The target is a DUF1844 domain-containing protein from Actinomycetota.

Target sequence: MEGKTGEPSAEEMLEAVRSMKVADLLLSTAATLAQLGFAKLDESTRDLEQARLAIEGMKALLSSLEEAVPAEVLRDFHQVVANLQLSYAKAVE

Starting nanobody, numbered sequentially along the chain: EVQLVESGGGLVQAGGSLRLSCVASGITLRYNFMAWYRQPPGNERDWVATILFDSTRYADSVKGRFTVSRDNAKNTLYLQMNSLEPEDTATYYCWDFNFGIWGQGTLVTVSS

Predicted starting complex, target first:
């Protein structure tokens, strides 16, 4: 007996995203980069090059979202970037 | 550890209702692109519903009967299923597109 148990197919994924707002996907991506950035700064699995890339990626995404999302949301995400930058600075000491 | 855990499945008569839950741990669902899928016995997995923020989308077979929602305070995704039909019998899974993670599934059986 075999069934499909892996990731959704390309067709299933395209159907799921077709009506979504690009700004929402960009915010979702920024949130993912934040979580990955903190994970790459964790002492036990540290990868500073990847942490730096996550931070830079977030900054680029947030820059593209000016006037596309509520200012309060954007401010909260910028605070997360600041926190990541502080953690990065501590890791490189 | 990152986990998605579904619950709320069970046996229900046609025309009945159930609410499924998907509780996340190790990640925050608030910003994530989430979906419900189902796998009928002996068949391939089918897309049911998608949610990102307040945007939702549904497969034609469930429109008007199923509602996906999220409670950010509880880090939980819901699927409210009304007017259930025997054809809705399946194992229901939640899926996180951002991290590529399935839950373990919860079985829904709809009897005539």
């Amino acid at each position: 007996m075999e069934g499909k148990t892996g990731e959704p197919s390309a067709e299933e994924m395209l159907e799921a995203v077709r009506s979504m707002k690009v700004a929402d996907l960009l915010l979702s991506t920024a949130a993912t980069l934040a979580q990955l950035g903190f994970a790459k700064l964790d002492e036990s699995t540290r990868d500073l090059e990847q942490a730096r890339l996550a931070i830079e990626g977030m900054k680029a995404l947030l820059s593209s979202l000016e006037e596309a999302v509520p200012a309060e949301v954007l401010r909260d995400f910028h605070q997360v970037v600041a926190n990541l930058q502080l953690s990065y600075a501590k890791a490189v000491e | 550890e990152v986990q998605l855990v579904e619950s709320g499945g069970g046996l229900v008569q046609a025309g009945g209702s159930l609410r499924l839950s998907c509780v996340a741990s190790g990640i925050t669902l608030r910003y994530n692109f989430m979906a419900w899928y189902r796998q009928p016995p002996g068949n391939e997995r089918d897309w049911v519903a998608t949610i990102l923020f307040d945007s939702t989308r549904y497969a034609d077979s469930v429109k008007g009967r199923f509602t996906v929602s999220r409670d950010n305070a509880k880090n939980t995704l819901y699927l409210q299923m009304n007017s259930l039909e025997p054809e809705d019998t399946a194992t229901y899974y939640c899926w996180d597109f951002n991290f590529g993670i399935w839950g373990q599934g919860t079985l829904v059986t709809v009897s005539s």

Every structure and binding outcome here is a computed prediction, and none has been measured.

## Step 1: Positions 27 and 33

Q: What happens when the binder's CDR1 takes two edits, isoleucine 27 to lysine and phenylalanine 33 to tyrosine?

A: Predicted affinity falls sharply, and no reliable pose emerges. Ile27 only grazes the target, but Phe33 rests on target Val17 and Met20. A hydroxyl may suit that greasy patch poorly, though the new lysine could also be responsible. The starting design remains the incumbent.

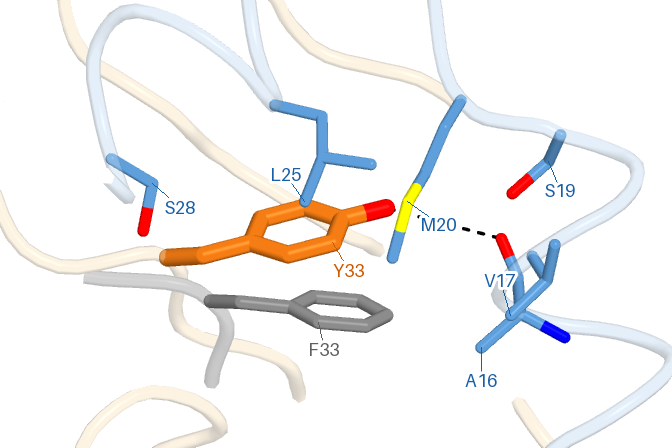
Phenylalanine 33 to tyrosine near target Val17 and Met20, with the old side chain gray, the new one orange and target residues blue. Dashes in these pictures mark polar contacts in a single prediction; the discussion ignores those that don't recur across predictions.

## Step 2: Positions 51 and 97

Q: How about isoleucine 51 to tryptophan in CDR2, with phenylalanine 97 to valine in CDR3?

A: The variant ranks far lower and is dropped. In the incumbent, Ile51 hardly reaches target Met20, while Phe97 lies against target Pro8 and Met13. The model cannot place the variant confidently, so added bulk and lost packing both remain possible causes.

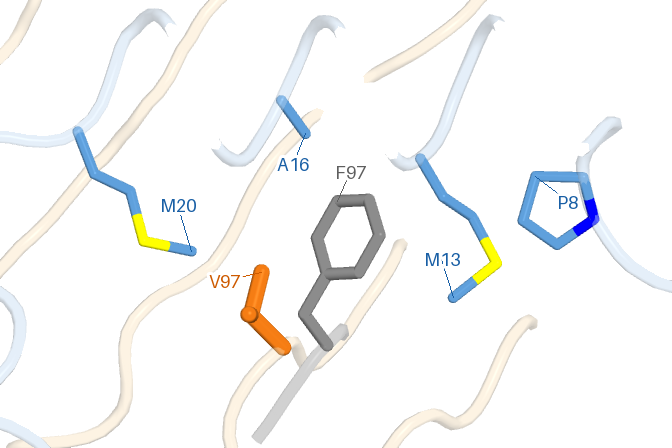
Phenylalanine 97 to valine beside target Pro8 and Met13.

## Step 3: Positions 32 and 33

Q: What follows from asparagine 32 to threonine and phenylalanine 33 to serine, both in CDR1?

A: By the model, the pair is much less likely to bind, and it is discarded with no dependable pose. Asn32 has little contact to lose. Small, polar serine probably cannot replace the ring covering target Val17 and Met20, although that edit is not tested alone.

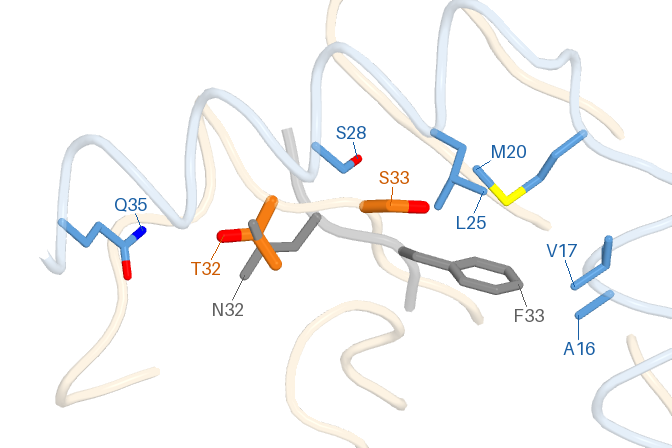
Asparagine 32 to threonine and phenylalanine 33 to serine, near target Val17, Met20, Ser28 and Gln35.

## Step 4: Positions 53 and 57

Q: How does CDR2 respond to phenylalanine 53 to glycine and arginine 57 to asparagine?

A: Predicted affinity increases, and both edits enter the incumbent. Gly53 gives up most of the ring's contact with target Asp24. Asn57 trades arginine's salt bridge, packing and backbone hydrogen bond at target Glu15 for a hydrogen bond to target Ser19. Removing a hydrophobic ring from beside a carboxylate may help, as may the shorter polar side chain.

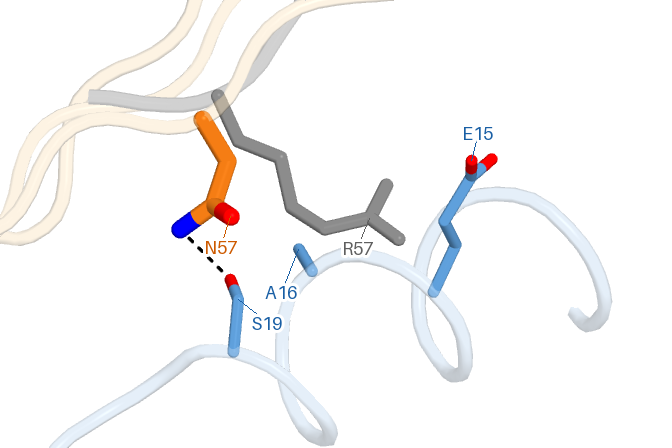
Arginine 57 to asparagine beside target Glu15, Ala16 and Ser19.

## Step 5: Positions 31 and 52

Q: What about tyrosine 31 to histidine in CDR1 and leucine 52 to arginine in CDR2?

A: The variant badly underperforms in silico, and the incumbent stays. Tyr31 sits against target Leu27, Ala31, Val73 and Phe77, and Leu52 against target Met20, Asp24 and Leu25. No trustworthy pose survives, plausibly because both replacements bring polarity to largely hydrophobic surfaces.

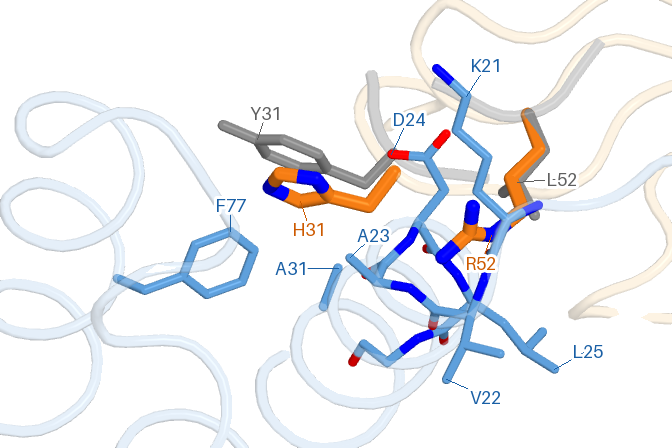
Tyrosine 31 to histidine and leucine 52 to arginine, laid onto the earlier design's pose near target Asp24, Leu25 and Phe77.

## Step 6: Positions 52 and 54

Q: What do leucine 52 to aspartate and aspartate 54 to glycine do in CDR2?

A: Predicted affinity decreases, so neither is kept. Asp52 still touches target Met20, but loses target Leu25 and brings a negative charge close to target Asp24. That probably outweighs the gains, which include a backbone hydrogen bond from Gly54 to the same aspartate.

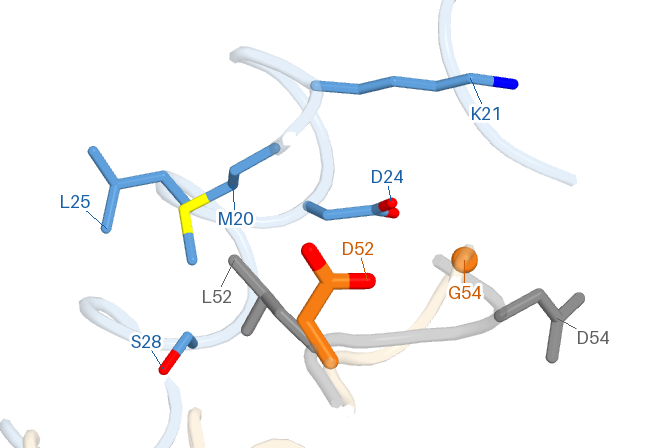
Leucine 52 to aspartate and aspartate 54 to glycine, near target Met20, Asp24 and Leu25.

## Step 7: Position 53

Q: What does glycine 53 to asparagine do alone?

A: Predicted affinity is essentially unchanged, and glycine stays. Asn53 packs against target Asp24 and hydrogen-bonds to it, but the binder's Asn57 loses its bond to target Ser19. These and other shifts may cancel out.

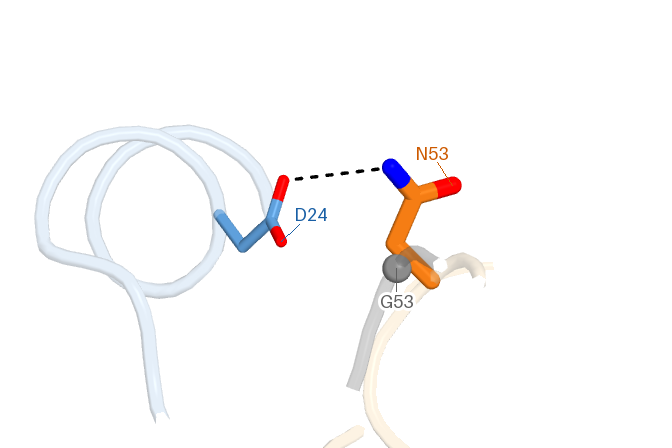
Glycine 53 to asparagine beside target Asp24.

## Step 8: Positions 30 and 97

Q: How do arginine 30 to tryptophan in CDR1 and phenylalanine 97 to leucine in CDR3 fare?

A: They rank lower and are set aside. Trp30 reaches target Ala31, Phe77 and Val80, where arginine only brushed target Asp76. Leu97 meets target Pro8 and Met13, which Phe97 no longer contacts steadily. The binder's Tyr31 loses target Ala31, but the contacts, mostly gains, do not explain the decline.

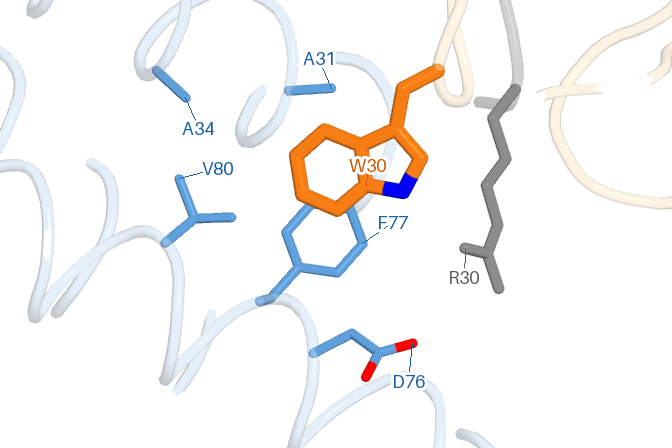
Arginine 30 to tryptophan near target Ala31, Phe77 and Val80.

## Step 9: Positions 32 and 99

Q: What comes of asparagine 32 to alanine in CDR1 and phenylalanine 99 to leucine in CDR3?

A: Predicted affinity rises sharply, making this the new incumbent. Ala32, like asparagine, scarcely contacts the target. Leu99 keeps the packing on target Thr32 but releases target Gln35, which the binder's Val2 now meets. Binder Phe33 gains target Leu25 and binder Asn98 bonds to the backbone of target Ser28, while Tyr31 loses its hold on target Ser28 and Ala31. Smaller side chains may let the loops settle better against the helix, though the credit cannot be divided.

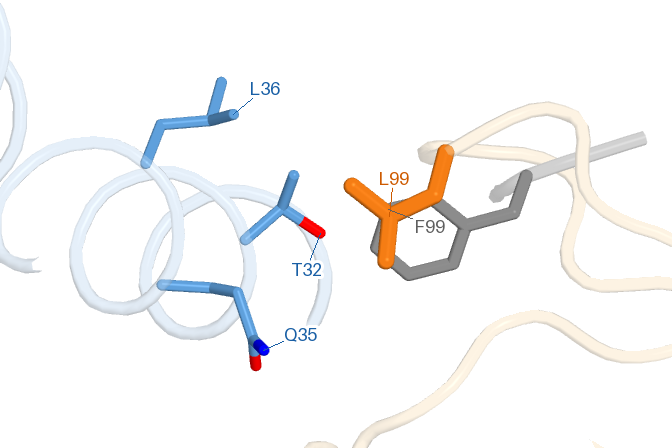
Phenylalanine 99 to leucine beside target Thr32, Gln35 and Leu36.

## Step 10: Positions 26 and 31

Q: What is the effect of glycine 26 to asparagine and tyrosine 31 to alanine in CDR1?

A: Predicted affinity falls steeply, and the edits are dropped without a credible pose. Alanine is too short to cover target Leu27, Val73 and Phe77 as tyrosine does. Replacing Gly26 might also disturb its backbone hydrogen bond to target Gln35.

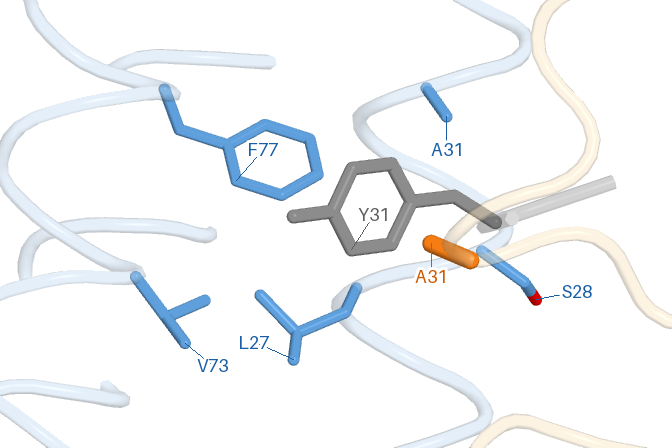
Tyrosine 31 to alanine near target Leu27, Val73 and Phe77.

## Step 11: Positions 32 and 57

Q: What if alanine 32 to asparagine and asparagine 57 to arginine restore two starting residues?

A: The variant ranks far below the incumbent, which stays. Asn32 makes only glancing contact. Arg57 regains the salt bridge to target Glu15, replacing asparagine's contacts with target Ala16 and Ser19. The pose shifts, and framework residues Val2 and Trp47 lose contacts, so the salt bridge may come at the cost of the wider fit.

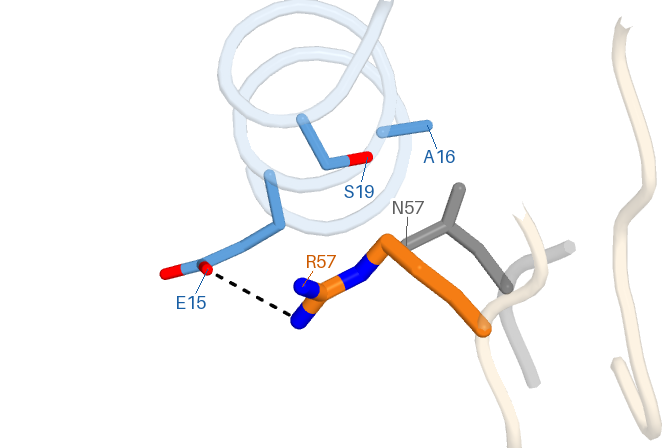
Asparagine 57 to arginine beside target Glu15, Ala16 and Ser19.

## Step 12: Position 53

Q: How does glycine 53 to leucine compare?

A: Predicted affinity decreases greatly, so glycine is retained. Leu53 presses against target Asp24, the pose moves, and the binder's Tyr31 leaves target Leu27 and Val73 for target Ser28 and Ala31. Since asparagine was tolerated in an earlier incumbent, the likely problem is hydrophobic bulk beside a charge.

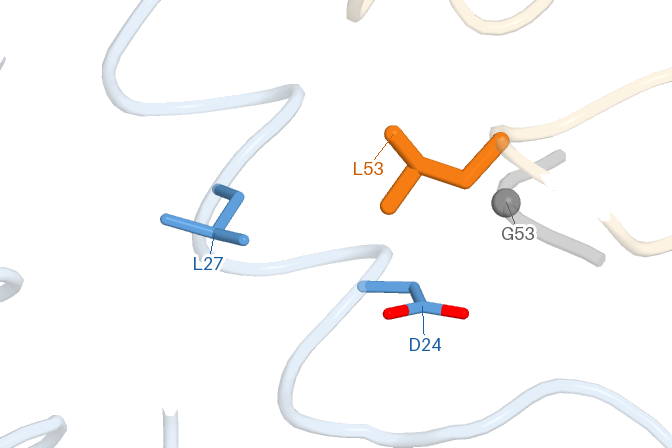
Glycine 53 to leucine near target Asp24 and Leu27.

## Step 13: Positions 53 and 54

Q: And glycine 53 to tyrosine, with aspartate 54 to histidine?

A: The pair underperforms in silico and is not kept. Tyr53 packs against target Asp24, while His54 loses aspartate's faint contact there. Binder Val2 slips off target Gln35, and binder Trp47 loses its backbone bond to target Gly6. Bulk at 53 may again be unwelcome, though histidine could contribute.

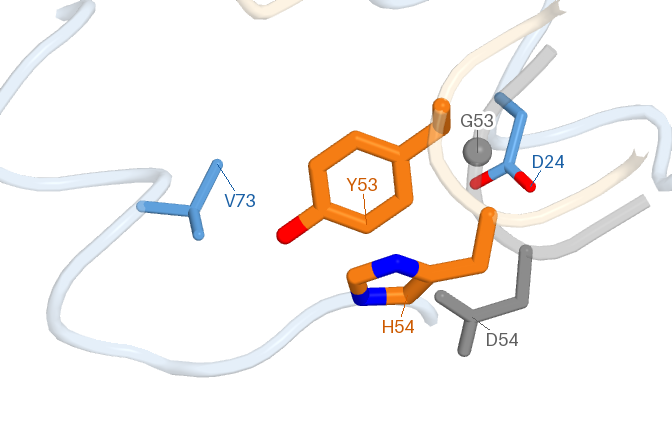
Glycine 53 to tyrosine and aspartate 54 to histidine, near target Asp24 and Val73.

## Step 14: Position 97

Q: What does phenylalanine 97 to histidine do in CDR3?

A: The model finds it more likely to bind, and His97 joins the incumbent. Neither residue touches the target steadily, so contacts offer no explanation. A more polar ring may simply suit the loop's own surroundings.

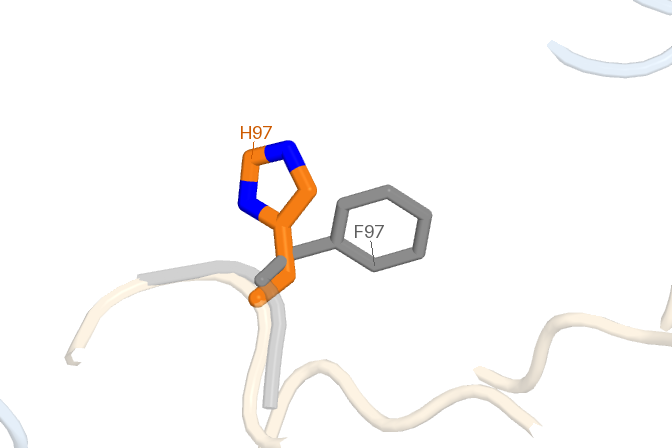
Phenylalanine 97 to histidine, with no target residue close enough to draw.

## Step 15: Positions 31 and 99

Q: What about tyrosine 31 to phenylalanine and leucine 99 to isoleucine?

A: Predicted affinity falls, and the incumbent stands. Phe31 keeps tyrosine's contacts with target Leu27, Val73 and Phe77. Ile99, however, only skims target Thr32, and binder Val2 loses target Gln35. Isoleucine's branching near the backbone may fit less well, though the missing hydroxyl could also matter.

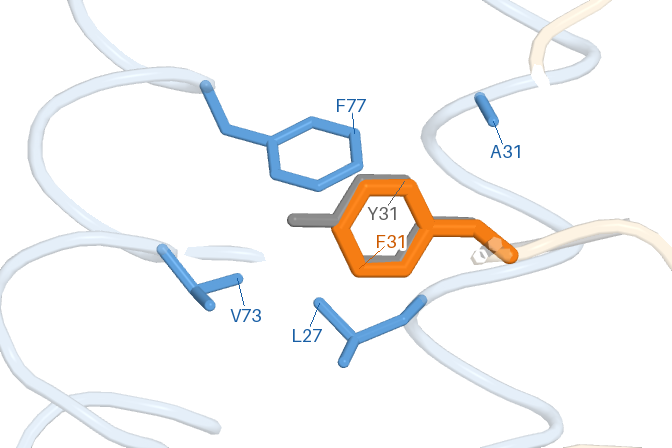
Tyrosine 31 to phenylalanine near target Leu27, Val73 and Phe77.

## Step 16: Positions 33 and 58

Q: How do phenylalanine 33 to alanine in CDR1 and tyrosine 58 to glutamate in CDR2 turn out?

A: They rank much lower and are discarded, with the pose left uncertain. Alanine removes the ring lying on target Met20 and Leu25. Tyr58 just brushes target Glu12, so glutamate there could add charge repulsion.

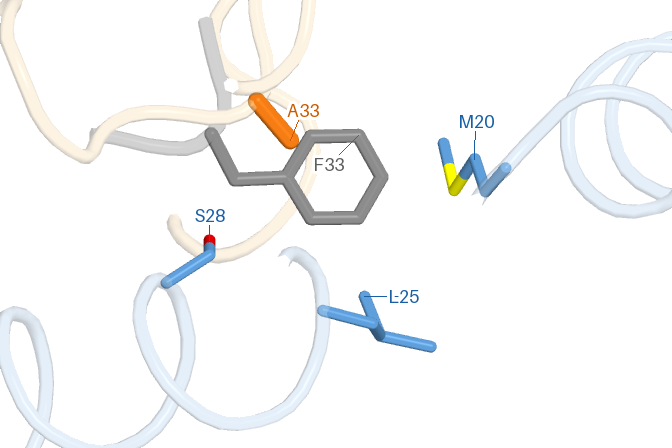
Phenylalanine 33 to alanine near target Met20, Leu25 and Ser28.

## Step 17: Positions 52 and 55

Q: What happens with leucine 52 to tyrosine and serine 55 to methionine in CDR2?

A: Predicted affinity decreases sharply, and both are rejected. The model settles on no pose. Tyrosine may crowd leucine's place among target Met20, Asp24 and Leu25, and methionine lacks the hydroxyl that serine can offer the backbone of target Ser19.

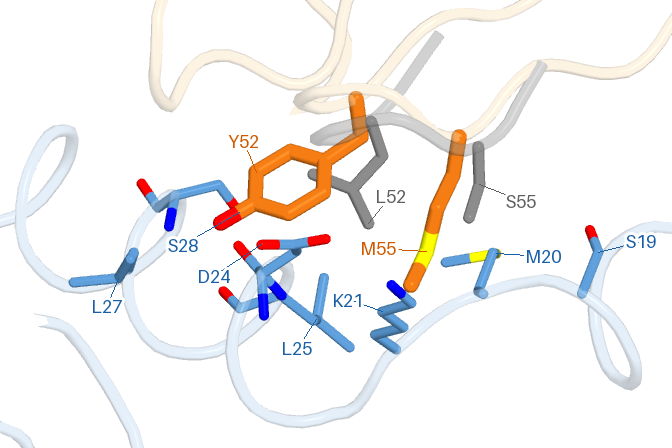
Leucine 52 to tyrosine and serine 55 to methionine, laid onto the earlier design's pose near target Ser19, Met20, Asp24 and Leu25.

## What the target wants

The best design comes from step 14 and carries Ala32, Gly53, Asn57, His97 and Leu99. It ranks far above the start, with a confidently predicted interface.

Final sequence: EVQLVESGGGLVQAGGSLRLSCVASGITLRYAFMAWYRQPPGNERDWVATILGDSTNYADSVKGRFTVSRDNAKNTLYLQMNSLEPEDTATYYCWDHNLGIWGQGTLVTVSS

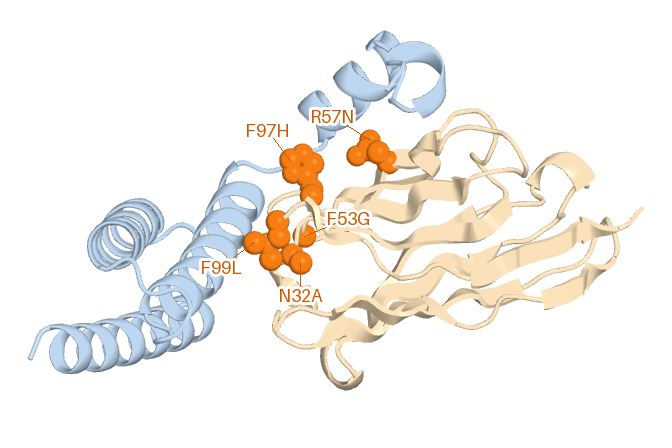
The final complex, with the target pale blue, the binder pale orange and side chains that differ from the start as orange spheres.

The predictions favor hydrophobic cover on two patches: binder Tyr31 on target Leu27, Val73 and Phe77, and binder Phe33 and Leu52 on target Met20 and Leu25. Every variant altering these three binder residues ranks lower, though each carries a second edit.

Around that core, they favor compact polar side chains: Ser55 and Asn57 bonding to target Ser19, and Asn98, never varied, bonding to target Ser28 and Thr32. Binder Leu99 packs against target Thr32, and framework residues Val2, Glu44, Trp47 and Asp60 extend the interface. The binder does best with small residues at 32 and 53 and histidine at 97.

The predictions argue against hydrophobic bulk or negative charge beside target Asp24, and against shrinking the binder's rings at 31 and 33. An added contact, even a salt bridge, is not expected to help if the rest of the interface loosens to make room for it.